Researcher: The target is an Enterobacterales surface polysaccharide biosynthesis protein of the M949_RS01915 family: MILTNKIKLALFLVTLPVMSSFASSFTKEFVRIDGVHKVRIDIQEENLGDVKNSTITASEYVKNKKIWSLVDFVNKCPLDINMALIKGSFEVKKINDSLDTVLFAYTIGCVGGLDPVAVKYFAYENGIKHSLRGEERMITPDGVIDNNIRPLPDTNLKNNILLHKYMLKNWCKASTVVWSKHILIKH

The starting binder is a nanobody: QVQLVESGGGLVQAGGSLRLSCAASGYTLGIRAMGWFRQAPGKEREGVAAMIFRGGIALYADSVKGRFTISRDKGKNTVYLQMDSLKPEDTATYYCAAVEVLWGGGYEYHWGQGTQVTVSS

This is the structural model for those sequences.
């Protein structure tokens, strides 16, 4: 019966939870004497109705052997979830002699309004984690959003002078976002 | 890769209203703002309105301020442009833009294919 089918469809739609999942993957490769090194970064977001989960995973492999891995997450966020690999931050670069350093930066947070968003900037060199952590500075027509917090290196980064200088230079170039009528004028 | 789909353009009489929509799909996690630009024949493309997602900050060109309203669908990468009190000079192709912030500083824009708005006198 057509009416019975409409009623069944309506009840089905009303009782279904709103759920969704998204995944994004980023890869880079480089060659060393021990083989092809593969680096993969995955970001997964899960909408659970009123809250969201987001997870970033990053790892490096050579000959199917894991060299390092990183997992970070925001769970049960009822606000604006922020978990994004920053475009252009994912690179492999020679900084110390012949070593290949894997670098990437991402935003992370469960933030409302104009609350600061955390930025985590990592470098893996010989499988050793180095980090620089801070907050995004934002300039708007209404003012500057800045907790005046300098980025903090971990112990490994403090002990790696060349890598520390490289990461600070990039941080200083990238940590301030300017929102103005320029986004309306440019093209 | 992000894709933008615009809708809602058309023909309207002066004083009338239209509502444009732009939906972003694909990789959207890095999109920090969305907005609208327009280009009339023989003129440079100009910015109309933008929504900065963090803080919900709306920016408008002076020529549309008070007549146009940009808004965002909560939980989705969809923005709307409510255009009221339309004038013949609002006639243009309207383009949606999505904005990423680059690690080296600056911005990368992603563009829709555009939707025509024609305002007759």
């Amino acid at each position: 019966m057509i009416l019975t089918n409409k009623i069944k469809l309506a009840l089905f739609l009303v009782t279904l939870p709103v759920m969704s999942s998204f995944a994004s993957s980023f890869t880079k490769e480089f060659v060393r004497i021990d083989g092809v090194h593969k680096v993969r970064i995955d970001i997964q977001e899960e909408n659970l109705g009123d809250v969201k989960n987001s997870t970033i995973t990053a790892s490096e492999y050579v000959k199917n052997k894991k060299i390092w891995s990183l997992v970070d997450f925001v769970n049960k966020c009822p606000l604006d979830i922020n978990m994004a690999l920053i475009k252009g931050s994912f690179e492999v670069k020679k900084i110390n002699d012949s070593l290949d350093t894997v670098l990437f930066a991402y935003t992370i947070g469960c933030v409302g309004g104009l609350d600061p968003v955390a930025v985590k900037y990592f470098a893996y060199e010989n499988g050793i984690k180095h980090s620089l952590r801070g907050e995004e500075r934002m300039i708007t027509p209404d003012g500057v959003i800045d907790n005046n917090i300098r980025p903090l290196p971990d112990t490994n980064l403090k002990n790696n002078i060349l890598l520390h200088k490289y990461m600070l230079k990039n941080w200083c170039k990238a940590s301030t976002v300017v929102w103005s009528k320029h986004i309306l004028i440019k093209h | 890769q992000v894709q933008l789909v615009e809708s809602g353009g058309g023909l309207v009489q002066a004083g009338g209203s239209l509502r444009l929509s732009c939906a972003a799909s694909g990789y959207t996690l890095g999109i920090r703002a969305m907005g609208w630009f327009r280009q009339a024949p023989g003129k440079e493309r100009e910015g109309v309105a933008a929504m900065i997602f963090r803080g919900g900050i709306a920016l408008y060109a002076d020529s549309v301020k008070g007549r146009f309203t940009i808004s965002r669908d909560k939980g989705k990468n969809t923005v709307y442009l409510q255009m009221d009190s339309l004038k013949p000079e609002d006639t243009a192709t309207y383009y949606c833009a999505a904005v990423e912030v680059l690690w080296g500083g600056g911005y990368e824009y992603h563009w829709g294919q555009g939707t025509q708005v024609t305002v007759s006198s």

Where do they meet?

Modeller: All structures and changes in binding here are predictions, not measurements. Numbering is sequential along each chain, with no antibody scheme. The binder's CDR1 lies near target S24 and I43, CDR2 reaches target E136 and T140, and CDR3 spans target K87 and W179. The framework meets the target's tail, up to H187. Each variant is compared with the template, the best design so far.

Researcher: How would F53W in CDR2, with V99I in CDR3, change the interaction?

Modeller: It would strengthen it, by prediction, so both enter the template. Neither residue at 53 keeps a steady contact, while the longer side chain at 99 trades target W179 for I183. That hydrophobic contact may help, but neither replacement is tested alone.

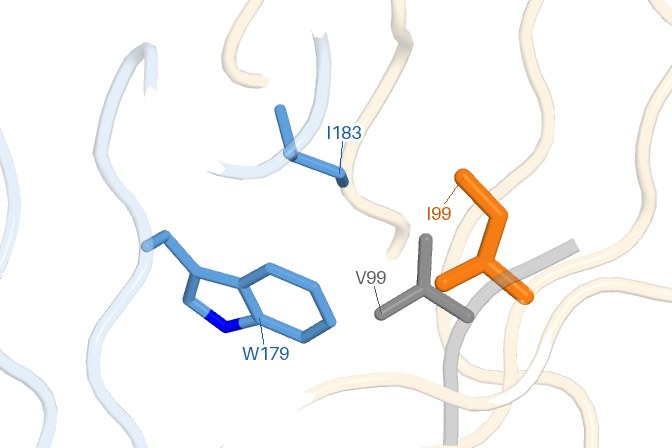
V99I beside target W179 and I183, with the old side chain gray, the new one orange and target residues blue. These views use one predicted model apiece and draw its polar contacts as dashes; the text goes by what most predictions agree on, which may be fewer bonds.

Researcher: Is the variant with T28K in CDR1 and I57W in CDR2 predicted to strengthen or weaken binding?

Modeller: To weaken it greatly. K28 forms a salt bridge with target E45 but nears the like charge of target K52. W57 keeps target T140 and adds P141 and W179, while binder L59 loses P141. Repulsion or crowding could outweigh the gains.

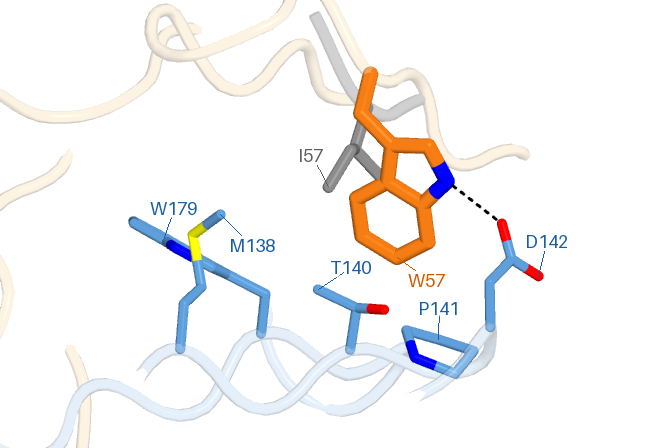
I57W with target T140, P141 and W179.

Researcher: Would you expect Y27H in CDR1 and L59V in CDR2 to help engage the target?

Modeller: No, they should hinder engagement badly. Y27 rests against target A23 and S24, whereas the smaller, more polar histidine finds no steady partner. The shortened 59 leaves target P141 for L184. Either loss could matter.

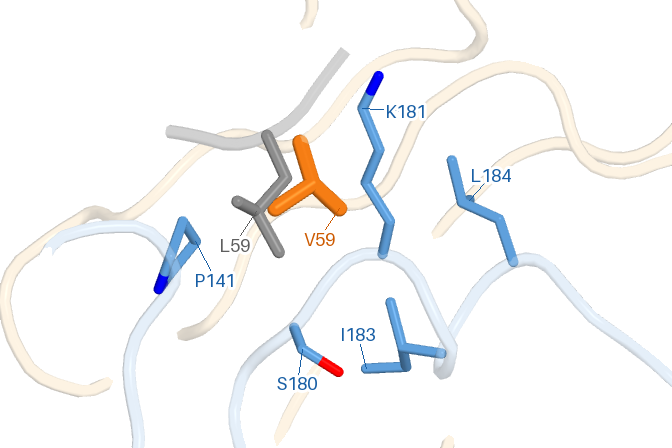
L59V with target P141, I183 and L184.

Researcher: Choose a label for G26L in CDR1: beneficial, detrimental or neutral.

Modeller: Detrimental, as modelled. Leucine only grazes target F22, as glycine does, so the bulk earns little. Elsewhere, binder R54 regains a hydrogen bond to the target L114 backbone, but binder W103 loses target Y121.

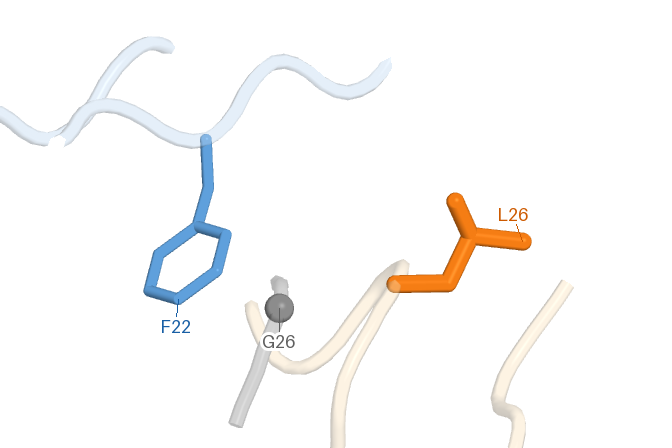
G26L beside target F22.

Researcher: What would L59S alone do to the interaction?

Modeller: It would weaken it in the model. Serine gives up target P141 and only brushes L184, and binder D62 loses its salt bridge to target K181. Since valine also loses P141, leucine's hydrophobic reach probably matters.

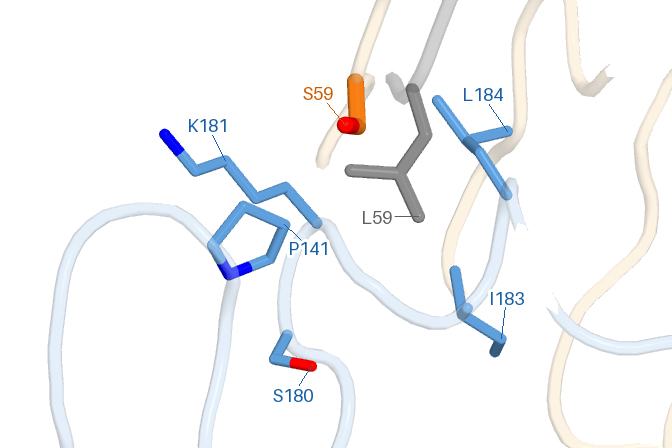
L59S with target P141, K181 and L184.

Researcher: Is G26M predicted to strengthen or weaken binding?

Modeller: To weaken it. Methionine also just skims target F22, while binder Y27 and L29 lose target S24 and E45, respectively. Both replacements at 26 suggest that the loop benefits from glycine's small size or backbone freedom.

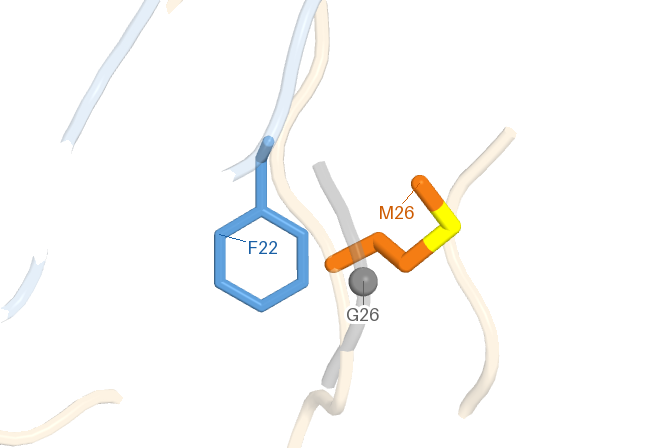
G26M beside target F22.

Researcher: Should Y109Q in CDR3 help engagement?

Modeller: No, it should hinder it severely. Y109 lies against target I183 and H187 and hydrogen-bonds to the I183 backbone. Glutamine can make hydrogen bonds but lacks the ring, and this variant cannot be placed reliably on the target.

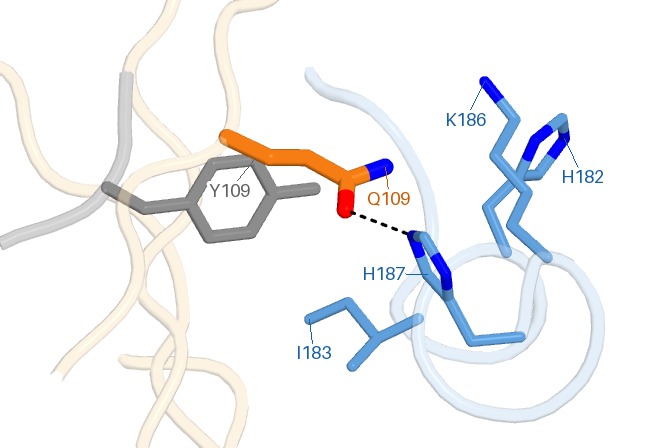
Y109Q with target I183 and H187.

Researcher: Which label fits Y109V?

Modeller: Strongly detrimental, by prediction. Again the placement is too uncertain to read new contacts. Valine is hydrophobic but short, so tyrosine's combination of reach, ring and hydroxyl may be what suits the target's tail.

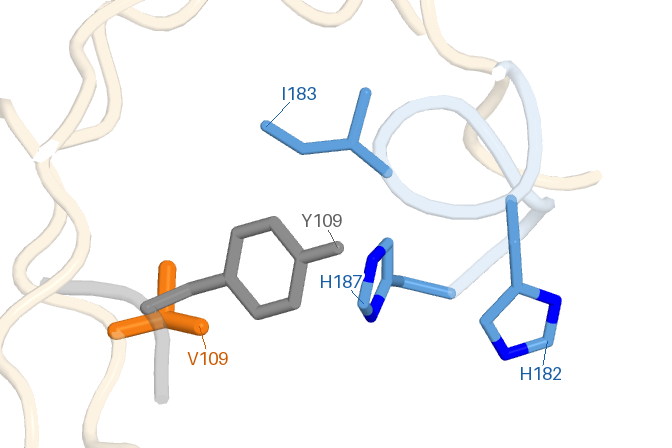
Y109V laid onto the earlier design's pose, with target I183 and H187.

Researcher: How would Y107F in CDR3 change the interaction?

Modeller: It would strengthen it in the prediction, and F107 joins the template. Removing the hydroxyl costs a hydrogen bond to the target V178 backbone, but the ring keeps W179 and I183 and adds V177. This greasy patch seems to favor a nonpolar ring, since a buried hydroxyl must repay the cost of shedding water.

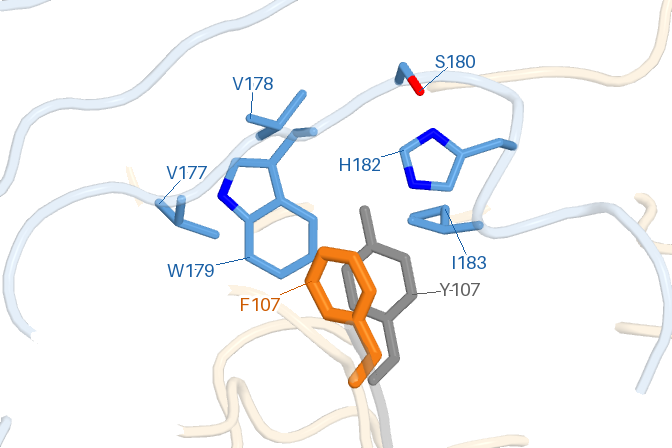
Y107F with target V177, V178, W179 and I183.

Researcher: Is I52V in CDR2, with E100D in CDR3, predicted to strengthen or weaken binding?

Modeller: Neither; predicted binding stays about the same, so the template stands. Both side chains shorten, yet 52 still touches target W179 and 100 keeps its salt bridge to target K87. Preserved chemistry plausibly explains the tolerance.

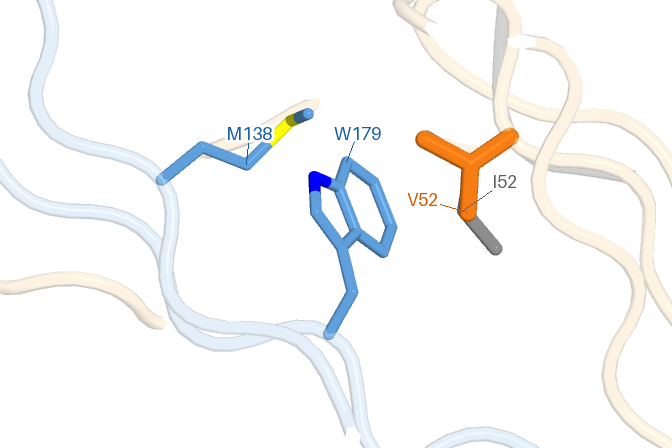
I52V with target M138 and W179.

Researcher: Would you expect F107S and H110Q, both in CDR3, to help?

Modeller: No, they should hinder engagement greatly. Serine abandons target V177, W179 and I183, while 110 loses only a glancing touch on target K87. The missing ring is the likelier cause, though the pairing prevents proof.

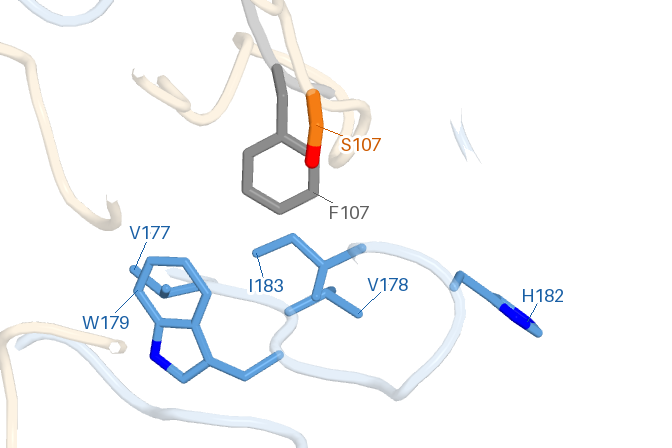
F107S with target V177, W179 and I183.

Researcher: Beneficial, detrimental or neutral for Y109P?

Modeller: Detrimental in the model. Proline loses the hydrogen bonds to target H187 and the I183 backbone, and scarcely reaches H187. That again points to tyrosine, though the contacts don't explain why proline costs less than glutamine or valine.

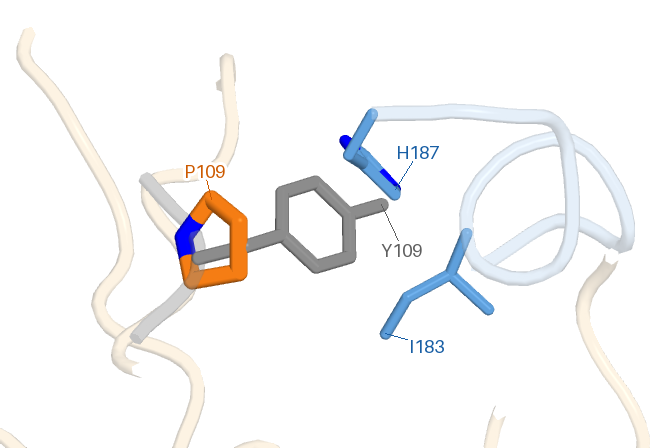
Y109P with target I183 and H187.

Researcher: How would G104K in CDR3 affect the interaction?

Modeller: It is expected to weaken it. G104 makes a backbone-to-backbone hydrogen bond with target K173, whereas lysine barely meets that residue. Glycine may permit a close approach that a long side chain of like charge discourages.

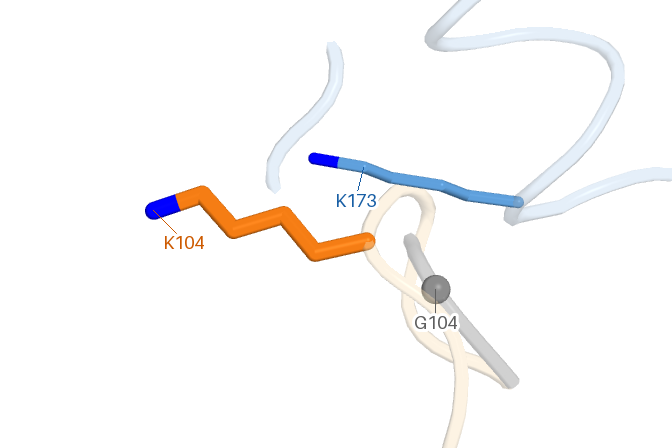
G104K beside target K173.

Researcher: Is I99M predicted to strengthen or weaken binding?

Modeller: To weaken it sharply. In this template I99 touches target W179. Methionine keeps that and adds I183, but binder E100 loses its salt bridge to target K87. An unbranched, flexible side chain may support CDR3 less well.

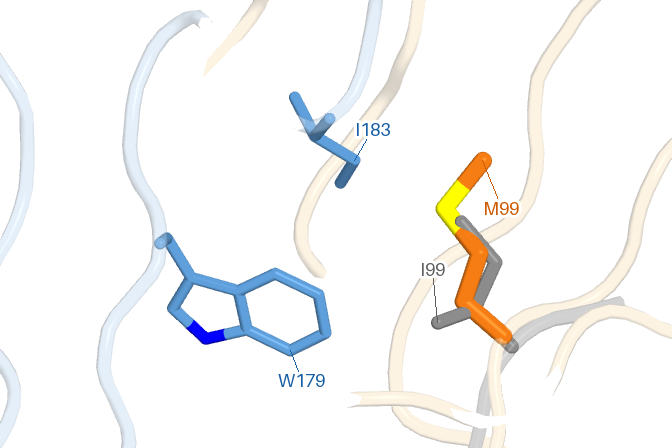
I99M with target W179 and I183.

Researcher: Should L29Y in CDR1 and E108W in CDR3 help engagement?

Modeller: No, they should hinder it badly. Y29 gains target K52 and hydrogen bonds to E45 and E46, but loses leucine's hydrophobic contact with M83. W108 lies against target K87 without glutamate's salt bridge. Either replacement could be responsible.

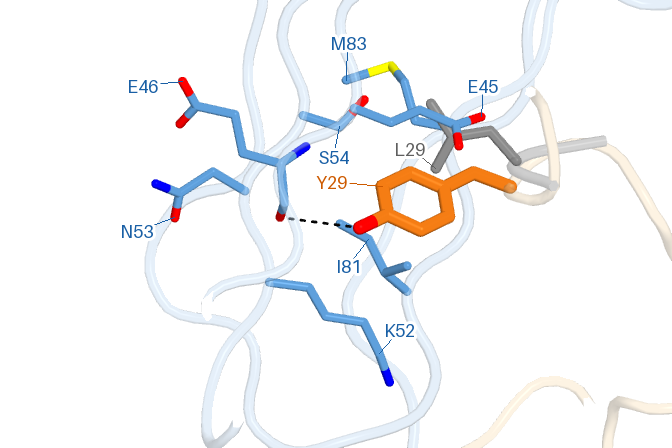
L29Y with target E45, E46, K52 and M83.

Researcher: Which label goes to G30A in CDR1 with G106K in CDR3?

Modeller: Beneficial, as predicted, and both are kept. A30 lightly touches target N82 as well as A84, while 106 has no steady contact before or after. Binder Y27, T28 and L29 gain hydrogen bonds to target M83, E45 and N82, respectively. Alanine may steady CDR1, but its share cannot be separated from lysine's.

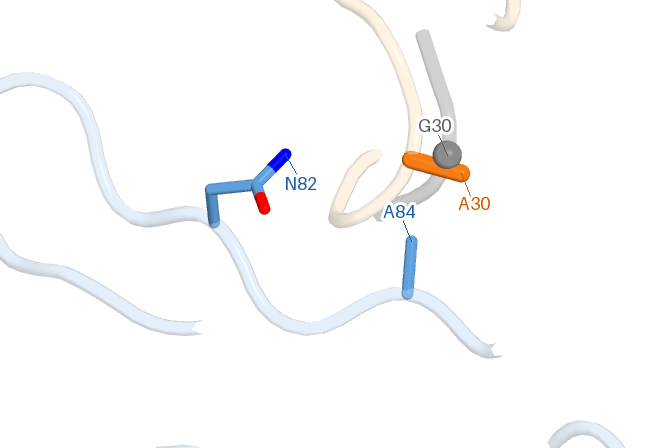
G30A with target N82 and A84.

Researcher: Which design is best overall?

Modeller: The one carrying G30A, F53W, V99I, G106K and Y107F: QVQLVESGGGLVQAGGSLRLSCAASGYTLAIRAMGWFRQAPGKEREGVAAMIWRGGIALYADSVKGRFTISRDKGKNTVYLQMDSLKPEDTATYYCAAIEVLWGGKFEYHWGQGTQVTVSS

It is predicted to bind far better than the start, with a confidently modelled interface.

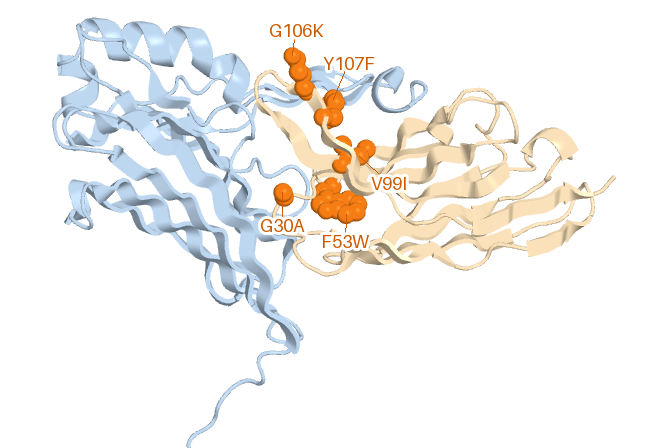
The final complex, with the target pale blue, the binder pale orange and side chains that differ from the start as orange spheres.

Researcher: What does this target want from a binder?

Modeller: The predictions favor hydrophobic cover for target V177, W179 and I183, with binder F107 supported by I52, I99 and V101. They favor tyrosine at 109 against the target's tail and leucine at 59 reaching target P141. Acidic side chains at 100 and 108 complement target K87. Binder W103 beside target Y121 and R54 paired with target E136 also carry the modelled interface, though neither is varied.

In CDR1, the preferred design keeps Y27 and L29 against the target, with alanine at 30. The predictions favor retaining glycine at 26 and 104, and avoiding methionine at 99, serine at 59 and the loss of either ring at 107 or 109. Extra bulk or added contacts alone are no guarantee of better predicted binding.